Side-chain preferences of a minibinder against an IDEAL domain-containing protein

A tyrosine on a loop stands out at the site studied here, with side chains from neighbouring helices of a 94-residue minibinder gathered around it. It belongs to the target, an IDEAL domain-containing protein from Paenisporosarcina. Everything said here about structure and binding comes from computed predictions, and none of it has been measured.

Target sequence: MKLIQWSYTKRYQVKAIFDEFPNMILVFRTIGSYYFIFTTKGSIDNRYPTRKDYVEMELLVNEQLQTLQSYINRKSPLEMKWVDEWLQKKELPLTQLEVLSHKE

Starting binder sequence: QLNIDYENPSPADVRLVLEEYLENGTSDEEEIRFLKKNAKLIKASEASLAFLAGQFSDDPETAKKNYERLKAAYEKGGEALIDALKEIGREELQ

Modelled complex:
């Protein structure tokens, strides 16, 4: 999945479009530390997005806006499986993120 | 989340509580009461119903089935939508 378009709209709000869901507009808001999907607009034409798809969208926006670490710190253990898969695809140094995110 | 007016909520406030409710697995009774009390402020579209359905769905076929359940419930009203989310959330936990 790729982020193909994004822009700030008003205060702490971002709209984004993704290549796998070209007719959906994802509206993101921030609480100051990271961005989350607040609402969606448009229609579904290919397939219905799953929880994993929405986590990937949030990862892409938070990576773009340099809030990725704060976002990852808030994910549940279930969602962290998908985060780890996504990080491996990016070929990022997972050791630093895993130590910060998974240490108990 | 920041700055939610629980006494006189806006549609944006209700949406923020709905997001928290989804993250908590649709079992928080105080959030259920709040969402049902303010169900008239819940407005949904095809994309937003798909978003709600996707929160409980590990594959696209399940996401479609849950979408159809939520769409049918929303046609009855926002309270029915919250009940459908609660039911779908219970099924995922079991």
């Amino acid at each position: 999945m790729k982020l193909i378009q994004w822009s700030y709209t008003k205060r702490y709000q971002v709209k984004a479009i993704f290549d796998e869901f070209p007719n959906m507009i994802l509206v993101f808001r921030t609480i100051g530390s990271y961005y989350f999907i607040f609402t969606t607009k448009g229609s579904i034409d290919n397939r219905y997005p799953t929880r994993k798809d929405y986590v990937e969208m949030e990862l892409l926006v938070n990576e773009q806006l340099q809030t990725l670490q704060s976002y990852i710190n808030r994910k549940s253990p279930l969602e962290m499986k998908w985060v780890d898969e996504w990080l491996q695809k990016k070929e990022l140094p997972l050791t630093q993120l895993e130590v910060l995110s998974h240490k108990e | 989340q920041l700055n939610i007016d629980y006494e006189n909520p806006s549609p944006a406030d209700v949406r923020l509580v709905l997001e928290e409710y989804l993250e908590n697995g649709t079992s928080d009774e105080e959030e259920i009461r709040f969402l049902k009390k303010n169900a008239k402020l819940i407005k949904a579209s095809e994309a937003s119903l798909a978003f709600l359905a996707g929160q409980f769905s590990d594959d696209p076929e399940t996401a479609k089935k849950n979408y159809e359940r939520l769409k049918a419930a929303y046609e009855k009203g926002g309270e029915a939508l919250i009940d459908a989310l609660k039911e779908i959330g219970r099924e995922e936990l079991q």

The tyrosine is target Y48. In the starting model, binder helix 1 lies against the target strand that includes F36 to T40. Helix 3 reaches from that strand past Y48 to the helical target residues R51 and Y54, while helix 4 rests on the Y48 loop. Each variant adds one mutation to the best design so far and is compared with it.

A50Y, in binder helix 3, gives a poorer predicted binder than the starting design. The alanine lies against target I44 and Y48, and its backbone hydrogen-bonds to Y54. With tyrosine, the binder cannot be placed reliably on the target, perhaps because a phenol ring is too large for a space that suits a methyl group.

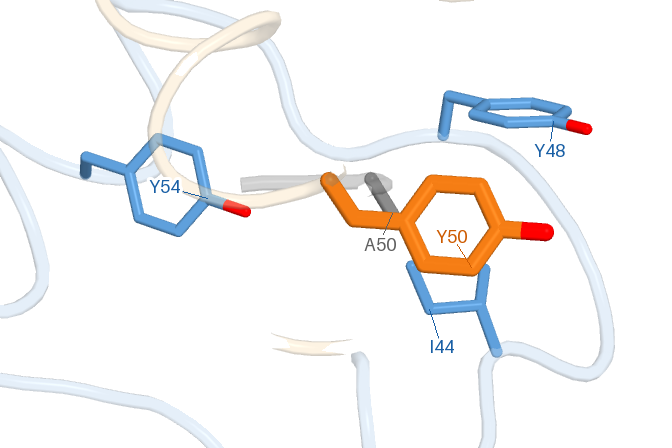
A50Y, with the old side chain in gray, the new one in orange, and target I44, Y48 and Y54 in blue. Throughout, dashed lines are the polar contacts of just the one model drawn; some don't hold up in repeat predictions, and the text doesn't count them.

With P60F, in binder helix 4, predicted affinity falls. The proline rests on target loop residues R47 and T50, whereas the phenylalanine variant has no dependable modelled arrangement. The compact proline ring may fit this surface more easily, or its rigidity may help to shape the helix.

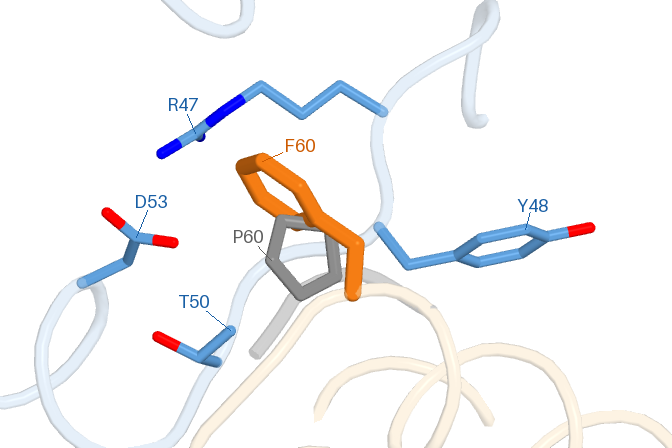
P60F beside target R47, Y48, T50 and D53.

S48D, in binder helix 3, ranks far better. The serine bonds to target T40 only through its own backbone. Aspartate keeps that hydrogen bond and adds bonds to the backbone and side chain of T40, and binder S45 also comes to bond with the T40 backbone. Binder E46 and A47 lose their contacts with target S43 and G42, respectively. A carboxylate can accept hydrogen bonds from both an amide and a hydroxyl, which probably outweighs those losses. S48D is carried forward.

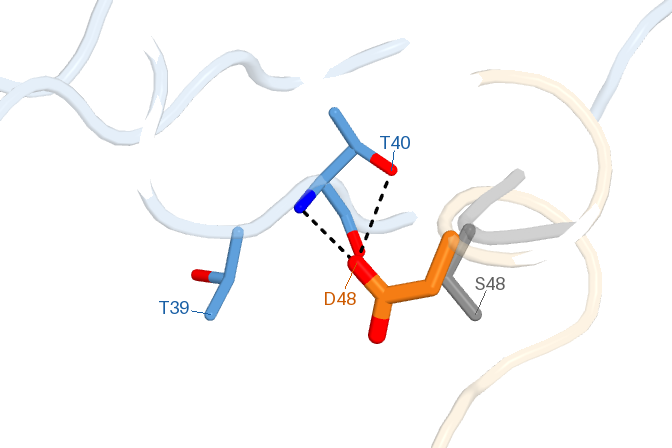
S48D with target T39 and T40.

Predicted affinity decreases sharply with G54L, further along binder helix 3. The glycine forms a main-chain hydrogen bond with the backbone of target R51, and the leucine variant yields no trustworthy complex. Where the backbones approach this closely, there may be little room for a side chain.

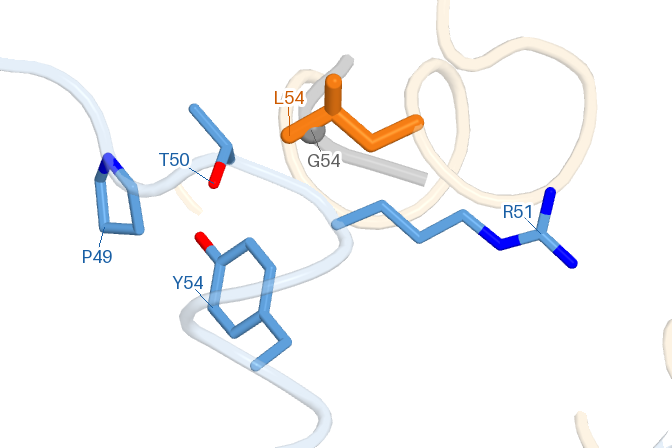
G54L among target P49, T50, R51 and Y54.

G54A, at the same binder position, is also far inferior by the score. The backbone bond to target R51 survives, and the methyl group touches T50 and Y54. Binder E19 gains contact with target F38 and binder D48 bonds to T39, but binder F51 leaves T40. Even a methyl group seems enough to disturb the seating of helix 3.

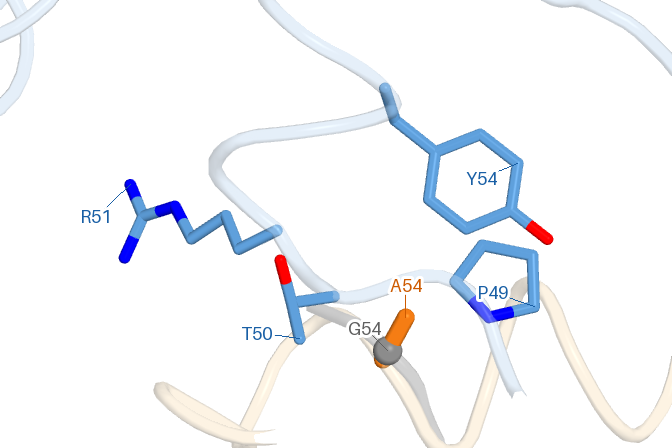
G54A among target P49, T50, R51 and Y54.

S57G, in the binder loop after helix 3, ranks worse. Either residue makes the same backbone hydrogen bond with target R51. Elsewhere, the backbone of binder A50 picks up a bond to target Y54, while binder F51 loses contact with T40. The unchanged local bond does not explain the result, although glycine may make the loop too flexible.

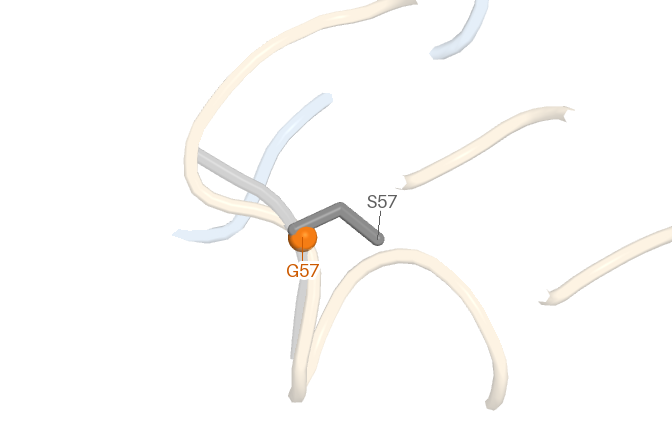
S57G, with no target residue near enough to be drawn.

A47L, in binder helix 3, makes a much poorer predicted binder. The alanine sits against target T40 and K41, with a backbone bond to T40. Leucine retains these contacts and extends to G42 and S43. Binder D48 gains a bond to target T39 and binder D58 a salt bridge to R51, but the binder's R15, L16 and S45 lose their respective contacts with T39, F38 and T40. The added bulk plausibly levers the binder off part of the strand.

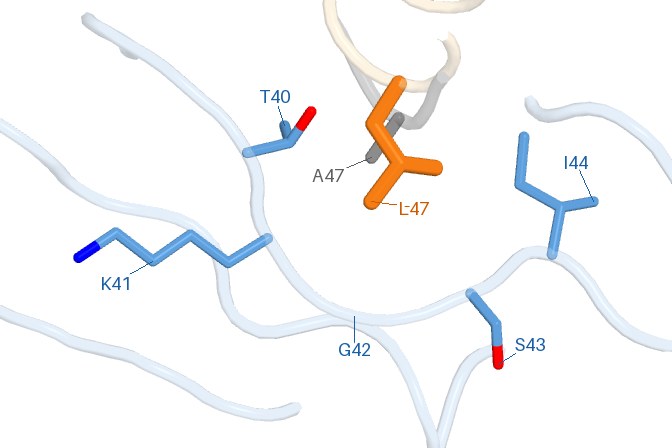
A47L alongside target T40, K41, G42, S43 and I44.

F51I, in the middle of binder helix 3, causes a steep fall in predicted affinity. The phenylalanine nestles among target I37, T40 and Y54, and its backbone bonds to Y54. No reliable binding geometry emerges with isoleucine. It is also hydrophobic, but its shorter, β-branched shape probably cannot fill the space occupied by the ring.

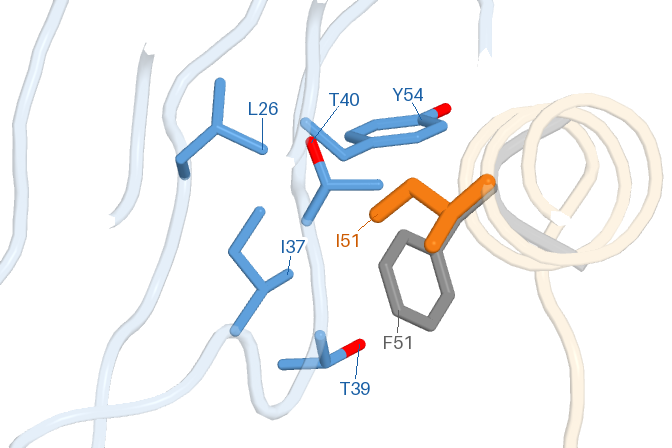
F51I with target L26, I37, T39, T40 and Y54.

With E92Y, in binder helix 5, predicted affinity rises. The glutamate has no persistent contact with the target, whereas the tyrosine lies against target R51 and hydrogen-bonds to it. A phenol offers arginine both a flat surface and a polar hydroxyl, which may serve better here than an opposite charge on a flexible chain. E92Y joins S48D in the best design so far.

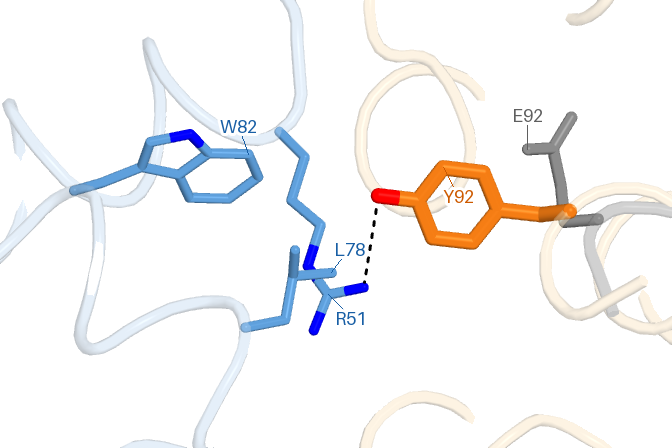
E92Y near target R51, L78 and W82.

R15T, in binder helix 1, ranks far worse. The arginine lies along target F38 and T39 and hydrogen-bonds to the F38 backbone, while threonine makes no lasting contact. Binder L16 loses target F36 and F38, and binder S45 loses T40. Instead, binder S10 and A12 meet F38, and binder E19 forms a salt bridge with target R51. This rearrangement suggests that the long side chain helps hold helix 1 in register with the strand.

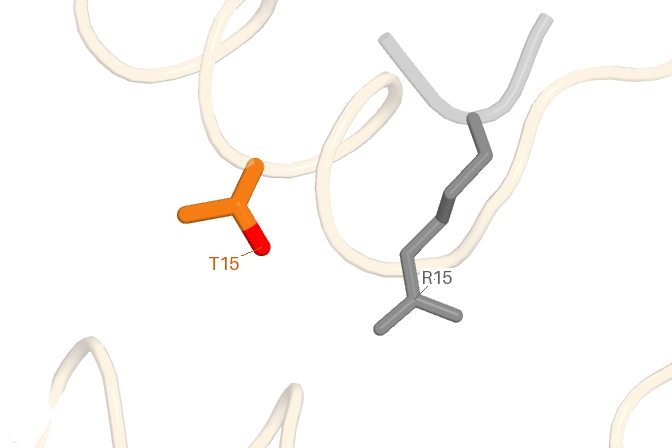
R15T, with the old binder laid onto the new pose and no target residue close enough to be drawn.

S45Q, in the binder loop before helix 3, is inferior by the score. The serine hydrogen-bonds to the backbone of target T40, but glutamine finds no stable partner, presumably because it is too long for that geometry. New contacts from binder E46 to target S43 and I44, and from binder D48 to T39, do not appear to compensate.

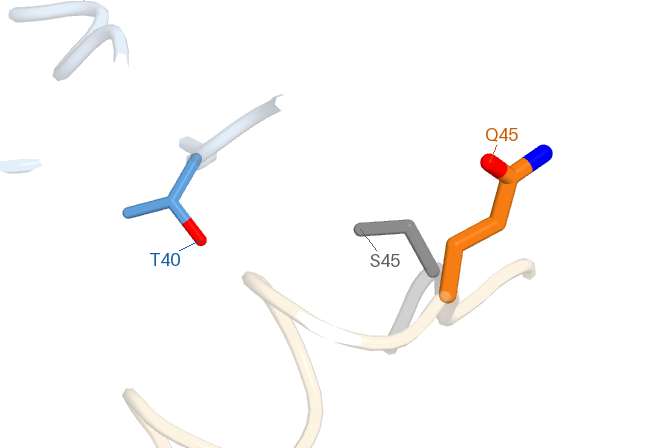
S45Q next to target T40.

Predicted affinity decreases greatly with A12L, in binder helix 1. The alanine only grazes target R29 and F38. Leucine makes fuller contact with F38, and binder D48 gains a hydrogen bond to target T39. No contact is lost, so the contacts leave this large penalty unexplained.

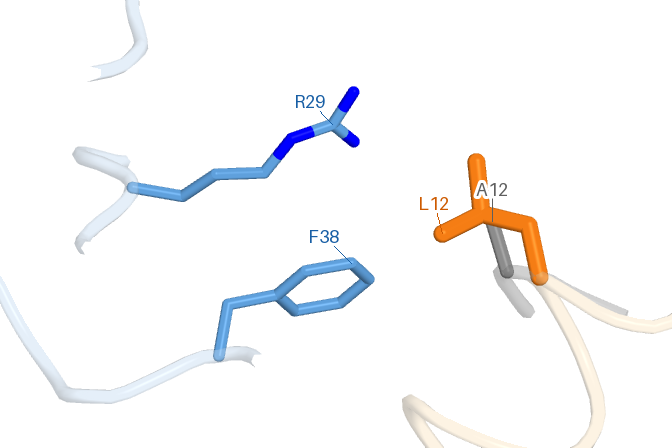
A12L with target R29 and F38.

F51L, in binder helix 3, produces a far poorer predicted binder. Leucine still touches target I37, T40 and Y54 and adds T39, to which binder D48 also bonds. However, the backbone bond from position 51 to Y54 disappears, as do the hydrogen bonds from binder S45 to the T40 backbone, from D48 to the T40 side chain and from Y92 to target R51. Taken with F51I, this suggests that the aromatic ring sets a spacing on which the polar contacts depend.

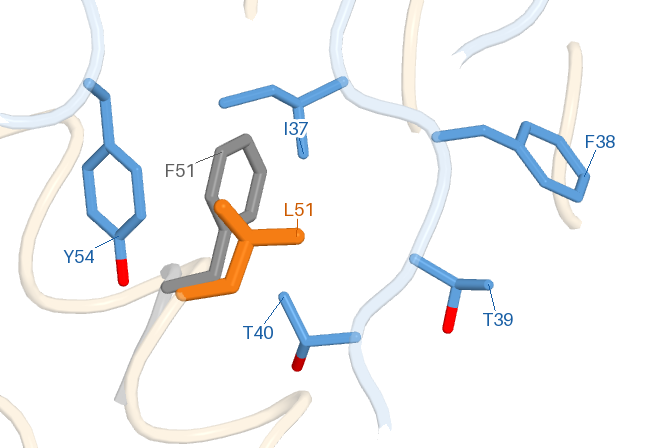
F51L with target I37, F38, T39, T40 and Y54.

E19N, in binder helix 1, is superior by the score. The glutamate merely brushes target F36, I37 and F38, whereas asparagine hydrogen-bonds to the backbone of I37 and F38. Its amide can both donate and accept hydrogen bonds, which probably suits an exposed strand backbone better than a carboxylate that can only accept. E19N is retained together with S48D and E92Y.

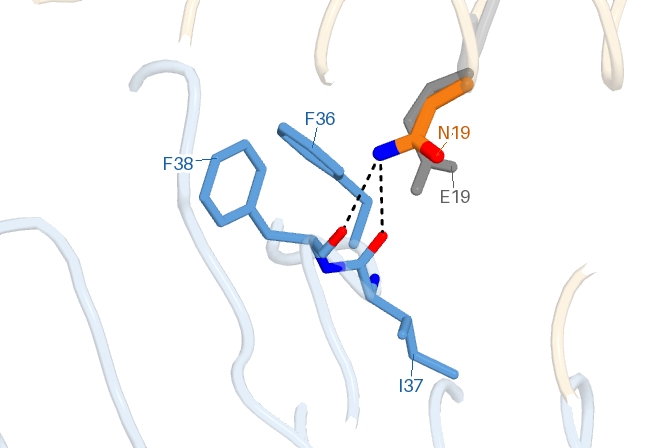
E19N beside target F36, I37 and F38.

A47H, in binder helix 3, ranks much worse. Histidine keeps the alanine's contacts with target T40 and K41, spreads over G42, S43 and I44, and bonds to the G42 backbone. Binder D48 gains a bond to target T39, but the binder's R15, N19 and S45 lose their respective contacts with T39, F38 and T40. As with leucine, a large residue seems to gain the loop at the expense of the strand.

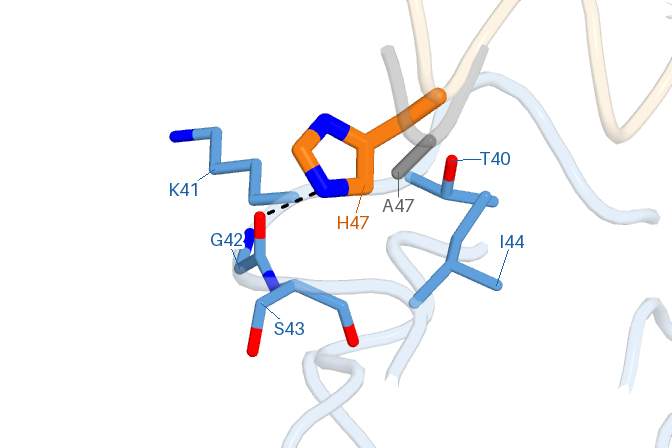
A47H alongside target T40, K41, G42, S43 and I44.

With G54K, in binder helix 3, predicted affinity falls. Lysine leans on target Y54, and the glycine's backbone bond with R51 is lost. Binder A50 leaves target I44 and Y48, and binder N19 loses its bond to I37. Meanwhile, binder E46 reaches target S43, and binder A47 reaches M24 and G42. The helix apparently shifts to accommodate the side chain, although the alanine result shows that the penalty here does not simply follow size.

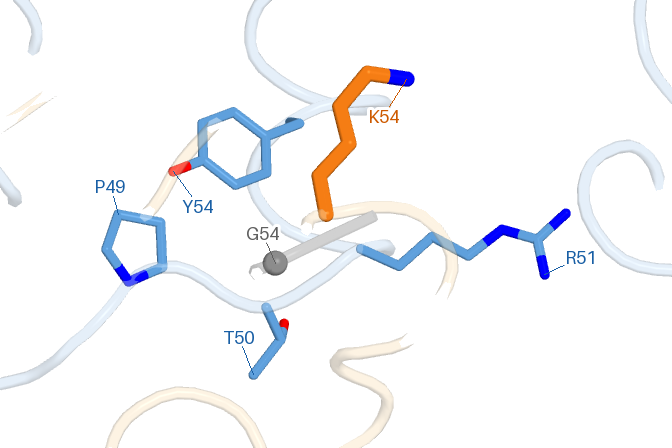
G54K among target P49, T50, R51 and Y54.

A47S, in binder helix 3, leaves predicted affinity essentially unchanged. Serine preserves the alanine's contacts and adds hydrogen bonds to the side chain of target T40 and the backbone of T40 and K41. It is apparently small enough to fit, but its new bonds may only repay the cost of removing water from the hydroxyl. Alanine is kept.

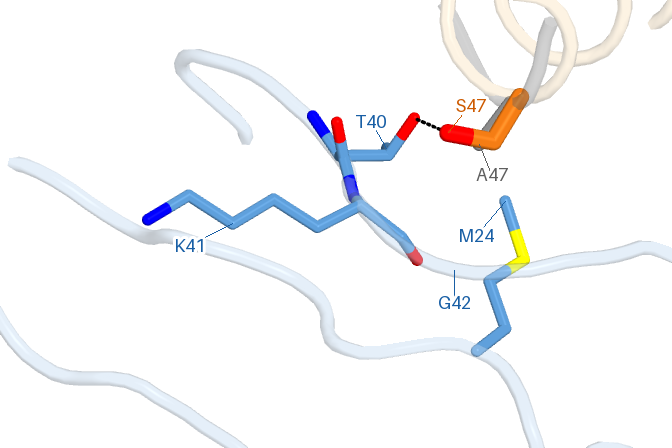
A47S with target M24, T40, K41 and G42.

R15E, in binder helix 1, is a poorer predicted binder. Glutamate still lies against target F38 and T39, but it lacks the arginine's hydrogen bond to the F38 backbone, and binder N19 loses its bond to target I37. A carboxylate cannot replace arginine as a donor, although the retained packing may explain why the penalty is milder than with threonine.

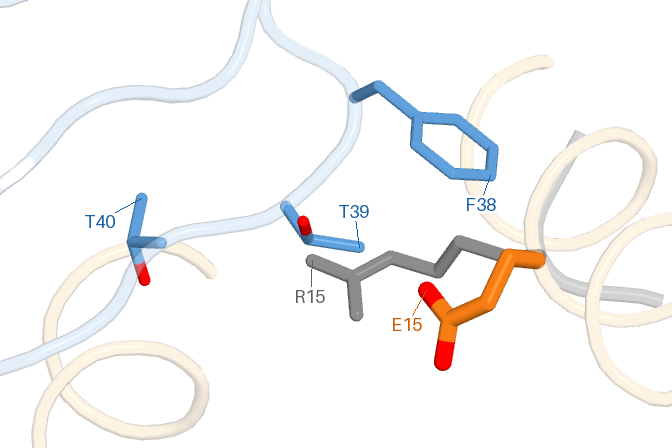
R15E beside target F38, T39 and T40.

E31G, in binder helix 2, ranks about level with the best design so far. Neither glutamate nor glycine engages the target consistently, so the interface probably depends little on this position. The mutation is not carried forward.

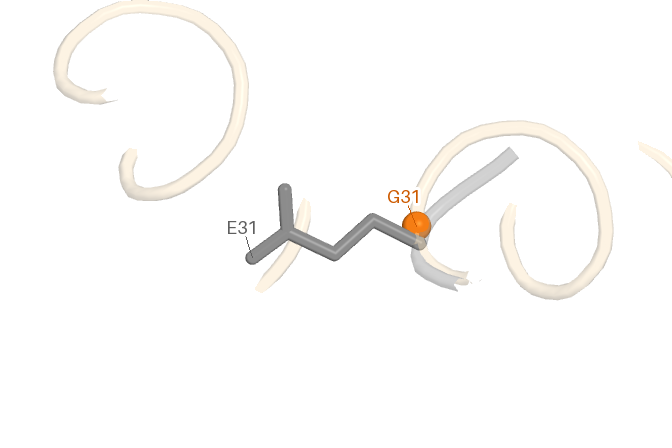
E31G, with no target residue near enough to be drawn.

The best design overall combines E19N, S48D and E92Y. It is a far better predicted binder than the starting design, and its interface is modelled with confidence. In this model, binder Y92 also touches target L78, and binder E23 forms a salt bridge with target R74.

Final binder sequence: QLNIDYENPSPADVRLVLNEYLENGTSDEEEIRFLKKNAKLIKASEADLAFLAGQFSDDPETAKKNYERLKAAYEKGGEALIDALKEIGREYLQ

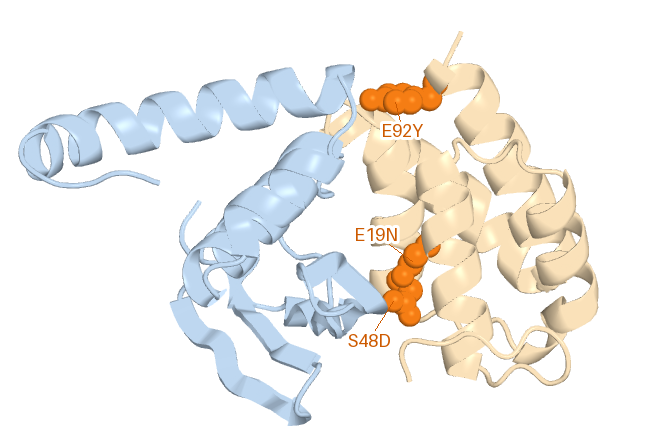
The whole final complex, with the target in pale blue, the binder in pale orange, and the side chains changed by E19N, S48D and E92Y as orange spheres.

The predictions favor a binder that satisfies the hydrogen-bonding groups of the target strand from I37 to T40. On this scaffold, that means a long donor such as arginine at position 15, a short amide at 19, serine at 45 and aspartate at 48. They also favor aromatic rings in particular places: phenylalanine at binder position 51, among target I37, T40 and Y54, and tyrosine at 92, against target R51. Binder L2 and L16 cover hydrophobic target residues, and binder A63, K64 and Y67 surround target Y48, although no variant tests these positions.

Where the chains come close, the predictions favor compact binder residues: alanine at 12 and 50, alanine or serine at 47, glycine at 54 and proline at 60. They disfavor added bulk at those positions, an aliphatic replacement for the ring at 51, and glycine in place of the loop serine at 57. An added contact is not in itself a predicted gain, and side chains that reach the target loop while loosening the hold on the strand are best avoided.